A lysine projects from one helix of the target, an HPF/RaiA family ribosome-associated protein from Verrucomicrobiaceae, and the starting design, a 122-residue nanobody, surrounds it with polar and nonpolar side chains. Every structure and binding outcome described here is computed, not measured.

Target sequence: MKTTINCTKHLDSEHTSVWETTRELIERKHEHLRHLHPDLNKAELHLRAFSRQSEVHLLVHDSRHRLIEAHASASNLDKSISLAFKRAEVQLAKPKHLQNR

Starting binder sequence: QVQLVESGGGLVQAGGSLRLSCAASGSIFSDDVVGWYRQAPGKQRELVAVIAGSTDRDYADSVEGRSTISSDNAKNTVYLQLSSLKPEDTAVYYCNAELDDGDDSYDYDEYWGQGTQVTVSS

A model of the two together, with the target as the first chain:
């Protein structure tokens, strides 16, 4: 299945030419996060990359409409994606067996 | 390829401190993403701290205020300093790195260490 995450992208030609590989990375990261947190219901990813500059903004909503935002910047777009997803993961990794947030 | 080796675990009394090290056989670049995970018996592995670059550090609520992640890029090593340790911190701690291994093909690799045991006695 293709990614269910909504991606908005502003990419130069070099990054556009490899978009399918980038999308596969995004899909793997999203599936990892959904596996750990099956109550997530939608995700949005905003990407900007040109030359050796990239920015990524990840927004994830759970079933209770909690919003998790993660931002990342790096010289490499894949590193920005990875960092944004790890930031979201660390925010979601609260041991919330009985606590609400 | 890159190998990650954790060290610095051990048995410590509650309230104590440990510094965990993750040494990489390859270079750690400033934008590389390194995380510390832990896994207690019978629990899912959880991400507890992340470092990328010189300024990006993130912590799970469970260790916020009691941990510091840092790097020494000249030694290809990332550290996790844990303090005010609790029995609940008992786990195998793993480092995880997402590195560009010098290939410009946008091939982005993930590496895991073998883990180091931390045991906190009450």

Numbering is sequential along each chain and follows no antibody scheme. The lysine, target K86, meets binder V33, L47, V50, N96 and E98. Nearby, binder D32 pairs with target K79, and binder D56 and D58 with target R87. Each round mutates the parent sequence, the best design up to that point. Mutations are always in the binder, and target residues are identified as such.

## Round 1: D32S and Y106G

The D32S/Y106G variant's predicted affinity for the target increases. In CDR1, S32 gives up the aspartate's salt bridge with target K79, while the backbone of binder S30 gains a hydrogen bond to that lysine. In CDR3, G106 loses the tyrosine's hydrogen bond to target E14 and its packing against target E14 and V18. These losses do not explain the gain, and neither mutation can be credited alone. Both enter the parent sequence.

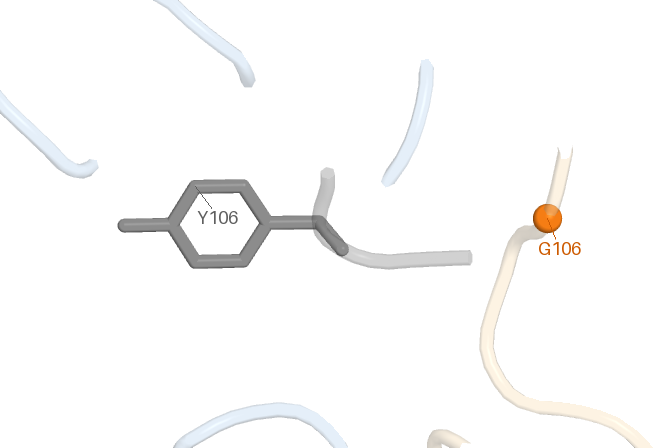
Y106G, with no target residue near enough to draw; close-ups show old side chains in gray, new ones in orange and target residues in blue. Dashes in these pictures mark polar contacts in a single prediction; a bond that most other predictions lack is treated as absent in the text.

## Round 2: A52S and D58G

In the model, A52S with D58G appears highly detrimental to binding. Both lie in CDR2. S52 still rests against target L83, but G58 loses the aspartate's packing and salt bridge with target R87. The binder shifts, and its D56 and D61 lose contacts with target R87 and K94, respectively. The missing charge pair is a plausible cause, although a hydroxyl beside a leucine may also contribute.

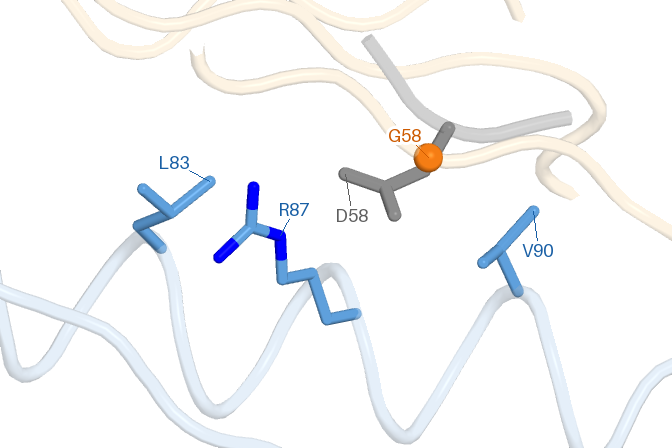
D58G with target L83, R87 and V90.

## Round 3: G53Y and D107T

Variant G53Y/D107T behaves as a severely compromised binder in the prediction. Y53 in CDR2 packs against target K79 and hydrogen-bonds to its backbone, where glycine only grazed it. T107 in CDR3 removes a negative charge close to target E24. Both changes look helpful locally, but binder S30 loses its hydrogen bond and binder D56 its packing against target L83 and R87. The ring may crowd out existing contacts.

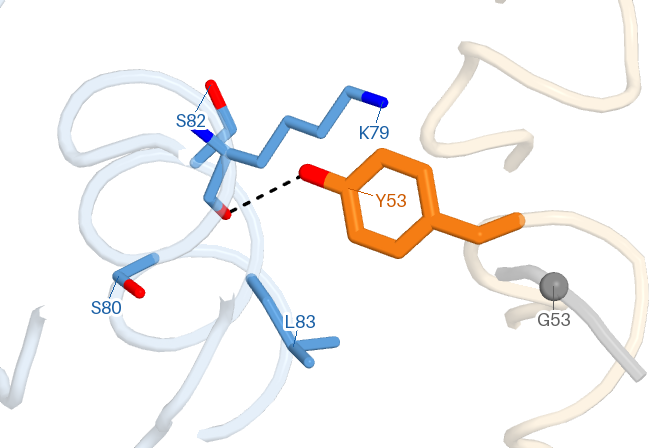
G53Y with target K79, S80, S82 and L83.

## Round 4: V33F, D58E and D107T

Calculations indicate that V33F, D58E and D107T together strongly disfavor complex formation. The variant cannot be placed reliably on the target, so its contacts are unknown. In the parent sequence, V33 of CDR1 fits against target K79, S82, L83 and K86, which may leave little room for a ring. The longer acid facing target R87 and the threonine at 107 could also contribute.

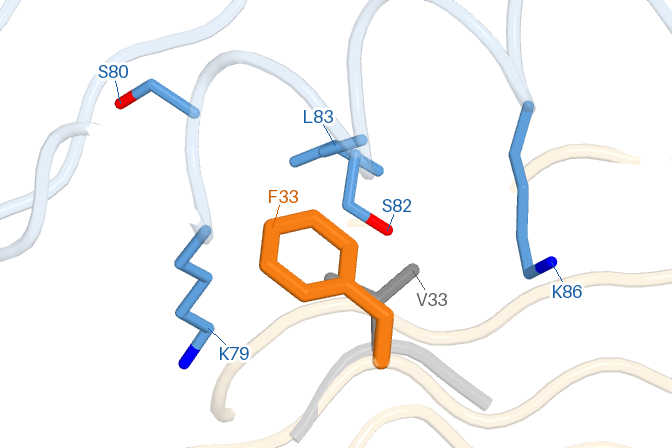
V33F laid onto the earlier design's pose, with target K79, S82, L83 and K86.

## Round 5: N96Q

The N96Q variant's predicted affinity decreases. At the base of CDR3, both amides hydrogen-bond to target K86, so the contacts do not account for the difference. Glutamine's extra methylene may make the same bond harder to form in a confined space.

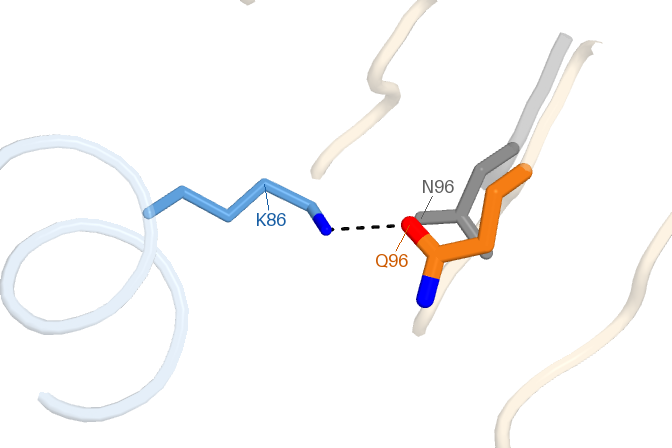
N96Q with target K86.

## Round 6: D31N and D58G

D31N with D58G appears very damaging to predicted binding. Position 31 in CDR1 only brushes target K79 as either residue, whereas G58 again abandons target R87. The binder moves, and although its D61 reaches target P95, its S30, L47 and D56 lose contacts along the helix. Two different pairs containing D58G now share a shifted pose and a large loss, suggesting that D58 anchors the binder.

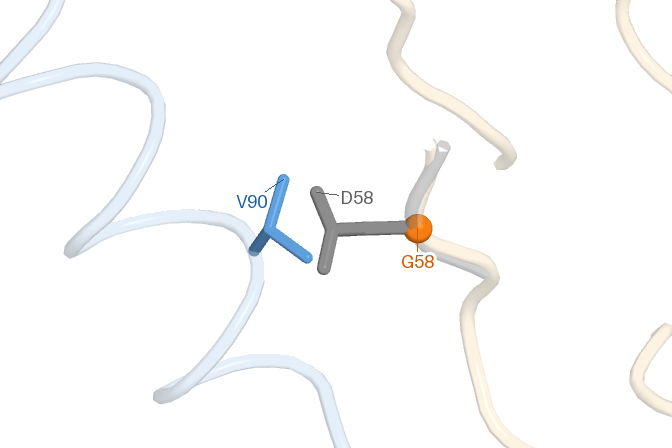
D58G with target V90.

## Round 7: T55D

Variant T55D is predicted to bind about as well as the parent sequence. Neither side chain at this CDR2 position makes lasting contact with the target, consistent with the neutral result. Elsewhere, binder D100 gains a hydrogen bond to target N76, and the backbone of binder Y108 loses one to target R28. The mutation is not retained here.

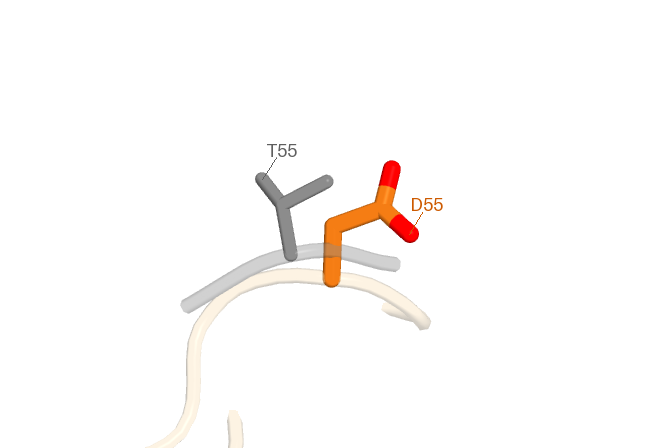
T55D, with no target residue near enough to draw.

## Round 8: A52I

Calculations indicate that A52I strongly disfavors complex formation. Isoleucine packs against target L83, as alanine does, and binder D31 and D100 gain polar contacts with target K79 and N76, respectively. However, the S30 hydrogen bond and the packing of D56 disappear from the binder's interface. The branched side chain probably takes up too much space between CDR2 and the helix, despite its chemical match to leucine.

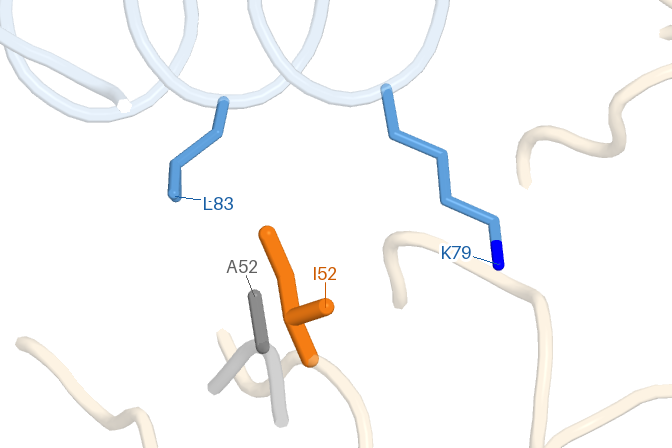
A52I with target K79 and L83.

## Round 9: D31Q, G35P and G53V

The D31Q/G35P/G53V variant's predicted affinity falls sharply, and no dependable complex emerges. In the parent sequence, D31 and G53 skim target K79, while G35 lies just within reach of target K86. Proline could distort the strand at the end of CDR1, and valine could crowd CDR2, but the three effects cannot be separated.

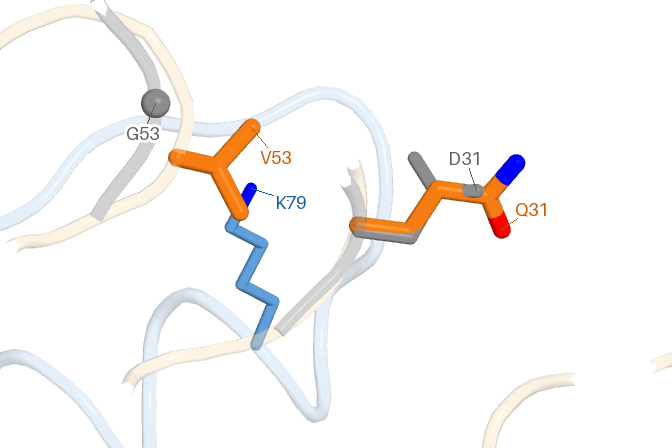
D31Q and G53V laid onto the earlier design's pose, with target K79.

## Round 10: Y108S

Y108S appears detrimental to modelled binding. In CDR3, the tyrosine packs against target L25, D78, K79 and S82, and its backbone hydrogen-bonds to target R28. Serine keeps only a faint contact with that arginine. A small polar side chain seems unable to cover this partly hydrophobic patch.

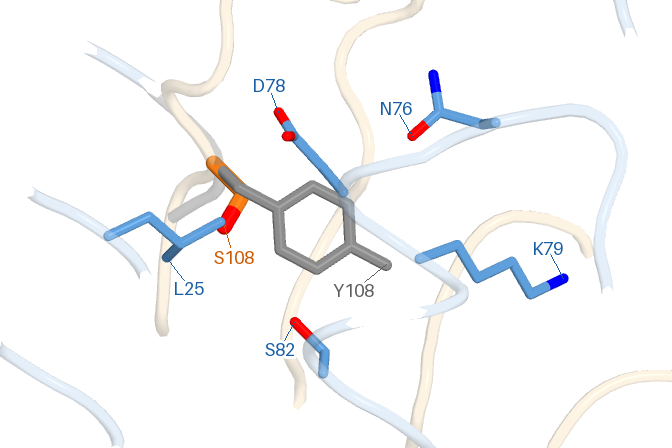
Y108S with target L25, N76, D78, K79 and S82.

## Round 11: T55D, D100P and D104F

Variant T55D/D100P/D104F behaves as an improved binder in the calculations. Two CDR3 aspartates without stable target contacts become packing residues: P100 against target N76 and K79, and F104 against target E14 and H15. Binder G102, D103 and S105 add polar contacts with target N76, R52 and D78, respectively, while binder D56 and Y108 lose some contacts.

D55 remains away from the target and was neutral alone, so the gain probably comes from CDR3. Proline may stiffen the loop while phenylalanine covers new surface, though their shares are unresolved. All three mutations enter the parent sequence.

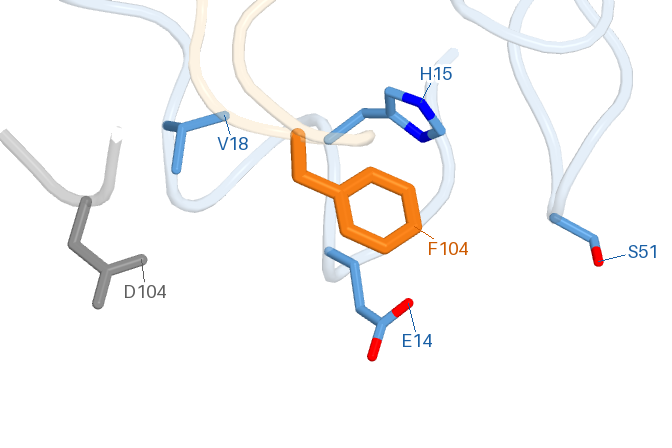
D104F with target E14, H15, V18 and S51.

## Round 12: E98Q and F104W

Calculations indicate that E98Q with F104W strongly disfavors complex formation, leaving the binder's position uncertain. In the parent sequence, E98 of CDR3 forms salt bridges with target K29 and K86 and a hydrogen bond to target S82. Glutamine has a similar shape but no charge to pair with the lysines. Tryptophan may also fit poorly beside target E14 and H15.

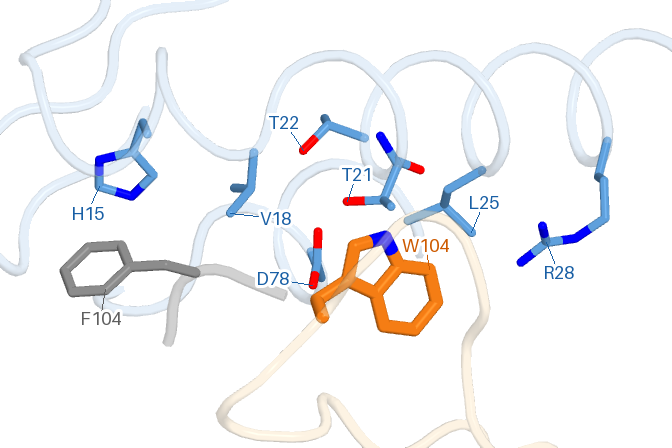
F104W laid onto the earlier design's pose, with target residues including H15, V18, T21 and T22.

## Round 13: V50Y, E98Y and Y108L

The V50Y/E98Y/Y108L variant's computed affinity drops steeply. Y50 in CDR2 extends the valine's contact with target K86 to target L83, R87 and V90. Y98 leaves the lysines for target L25 and D78, and L108 moves from target L25 and K29 to target N76. In the shifted complex, binder D31 and E110 gain salt bridges, but binder D58 loses target R87. The added contacts apparently cannot replace the original charge pairs.

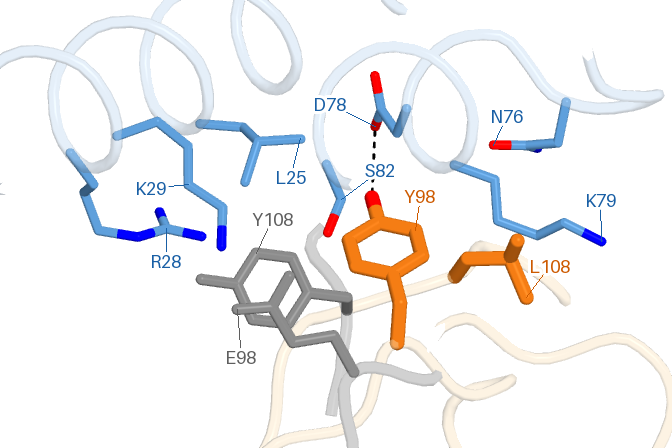
E98Y and Y108L with target residues including L25, K29, N76 and D78.

## Round 14: Y59W, G102R and D107Y

Y59W, G102R and D107Y together appear highly detrimental to predicted binding. None of the new residues holds a contact. Y59 in CDR2 only grazes target V90 in the parent sequence, but the CDR3 positions have more to lose: G102's backbone hydrogen bond to target N76, and D107's salt bridge with target R28 and backbone hydrogen bond to target D78. Binder P100 and D103 also lose contacts, suggesting a disturbed loop.

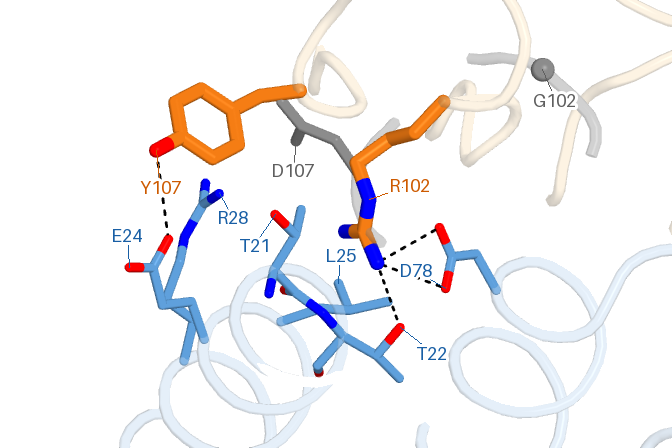
G102R and D107Y with target residues including E24, L25, R28 and D78.

## Round 15: Y59W and E98N

Variant Y59W/E98N is predicted to be a severely compromised binder, with no well-defined placement on the target. Asparagine is shorter than glutamate and cannot form its salt bridges with target K29 and K86. Every replacement of E98 has accompanied a large loss, which points to a need for its charge. None occurs alone, however, and W59 may contribute here.

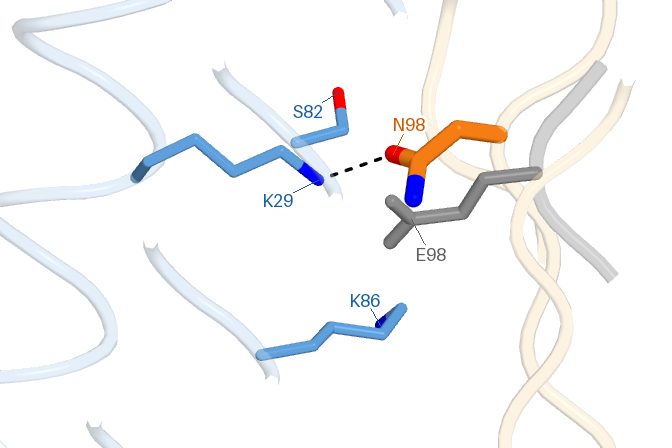
E98N with target K29, S82 and K86.

## Round 16: Y108I

Calculations indicate that Y108I favors complex formation. Isoleucine keeps the packing against target L25 and exchanges the tyrosine's contacts with target K29 for packing against target D78. The gain comes despite a lost salt bridge between binder D61 and target K94. Together with the serine result, this suggests that position 108 needs nonpolar bulk but no aromatic ring; leucine, tested only alongside other mutations, does not settle the point. Y108I enters the parent sequence.

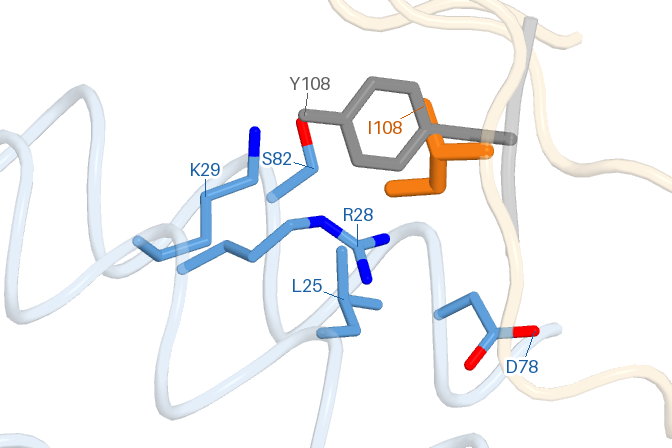
Y108I with target L25, R28, K29, D78 and S82.

## Round 17: D56R

The D56R variant's predicted affinity is maintained. The CDR2 aspartate packs against target L83 and pairs with target R87. Arginine instead places a like charge near target R87, while forming a hydrogen bond to it that involves the backbone. The salt bridge seems dispensable, perhaps because binder D58 also serves that arginine. The parent sequence keeps D56.

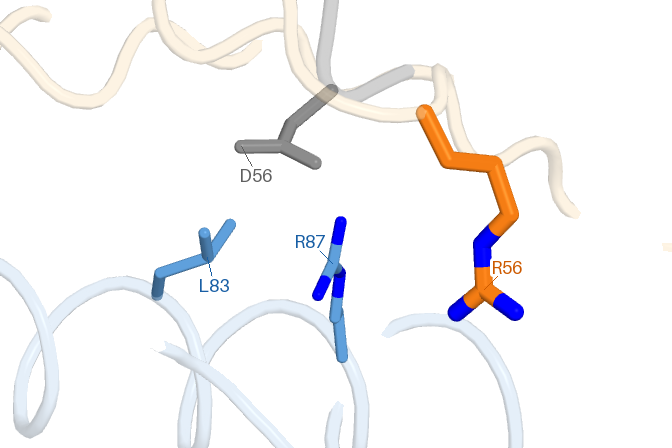
D56R with target L83 and R87.

## Round 18: G35R

G35R appears highly detrimental to modelled binding, and the prediction settles on no reliable complex. Glycine 35 sits close to target K86 with almost no contact. Arginine probably brings both excess bulk and a repelling charge to the space this lysine occupies.

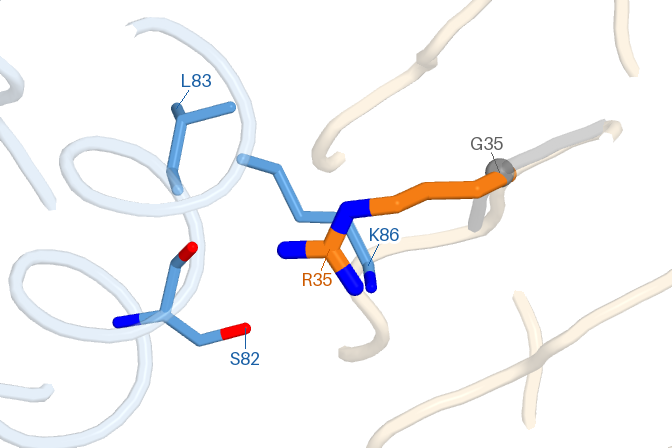
G35R laid onto the earlier design's pose, with target S82, L83 and K86.

## The final design and what the target favors

The best design comes from round 16 and carries D32S, T55D, D100P, D104F, Y106G and Y108I. It is predicted to bind far better than the starting design, with a confidently modelled interface.

Final binder sequence: QVQLVESGGGLVQAGGSLRLSCAASGSIFSDSVVGWYRQAPGKQRELVAVIAGSDDRDYADSVEGRSTISSDNAKNTVYLQLSSLKPEDTAVYYCNAELPDGDFSGDIDEYWGQGTQVTVSS

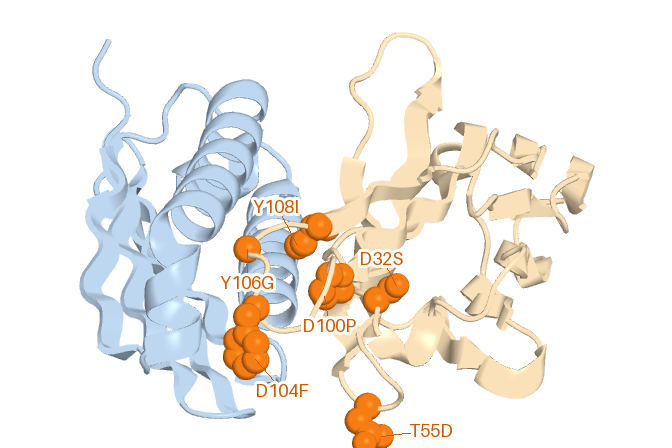
The final complex, with the target in pale blue, the binder in pale orange and side chains that differ from the start as orange spheres.

The predictions favor a close, charge-matched fit around target K86. Binder Y37 and N96 hydrogen-bond to it, V33, L47 and V50 pack against it, and E98 bridges it to target K29. They also favor acids at binder 58, facing target R87, and at 107, facing target R28. The evidence for all three acids comes from combined mutations, whereas single mutations show that binder 55 and 56 tolerate a change of charge.

In CDR3, the predictions favor a hydrophobic side chain at 108 against target L25, with isoleucine the best tested. They also favor the combination of P100 against target N76 and K79 with F104 against target E14 and H15, in a loop whose backbone bonds to target N76 and D78.

The main things to avoid are lost anchoring charges and added bulk against the target helix spanning K79 to R87. Enlarging binder G35, A52 or N96 alone lowers predicted binding, and combined mutations suggest similar caution at V33, V50 and G53.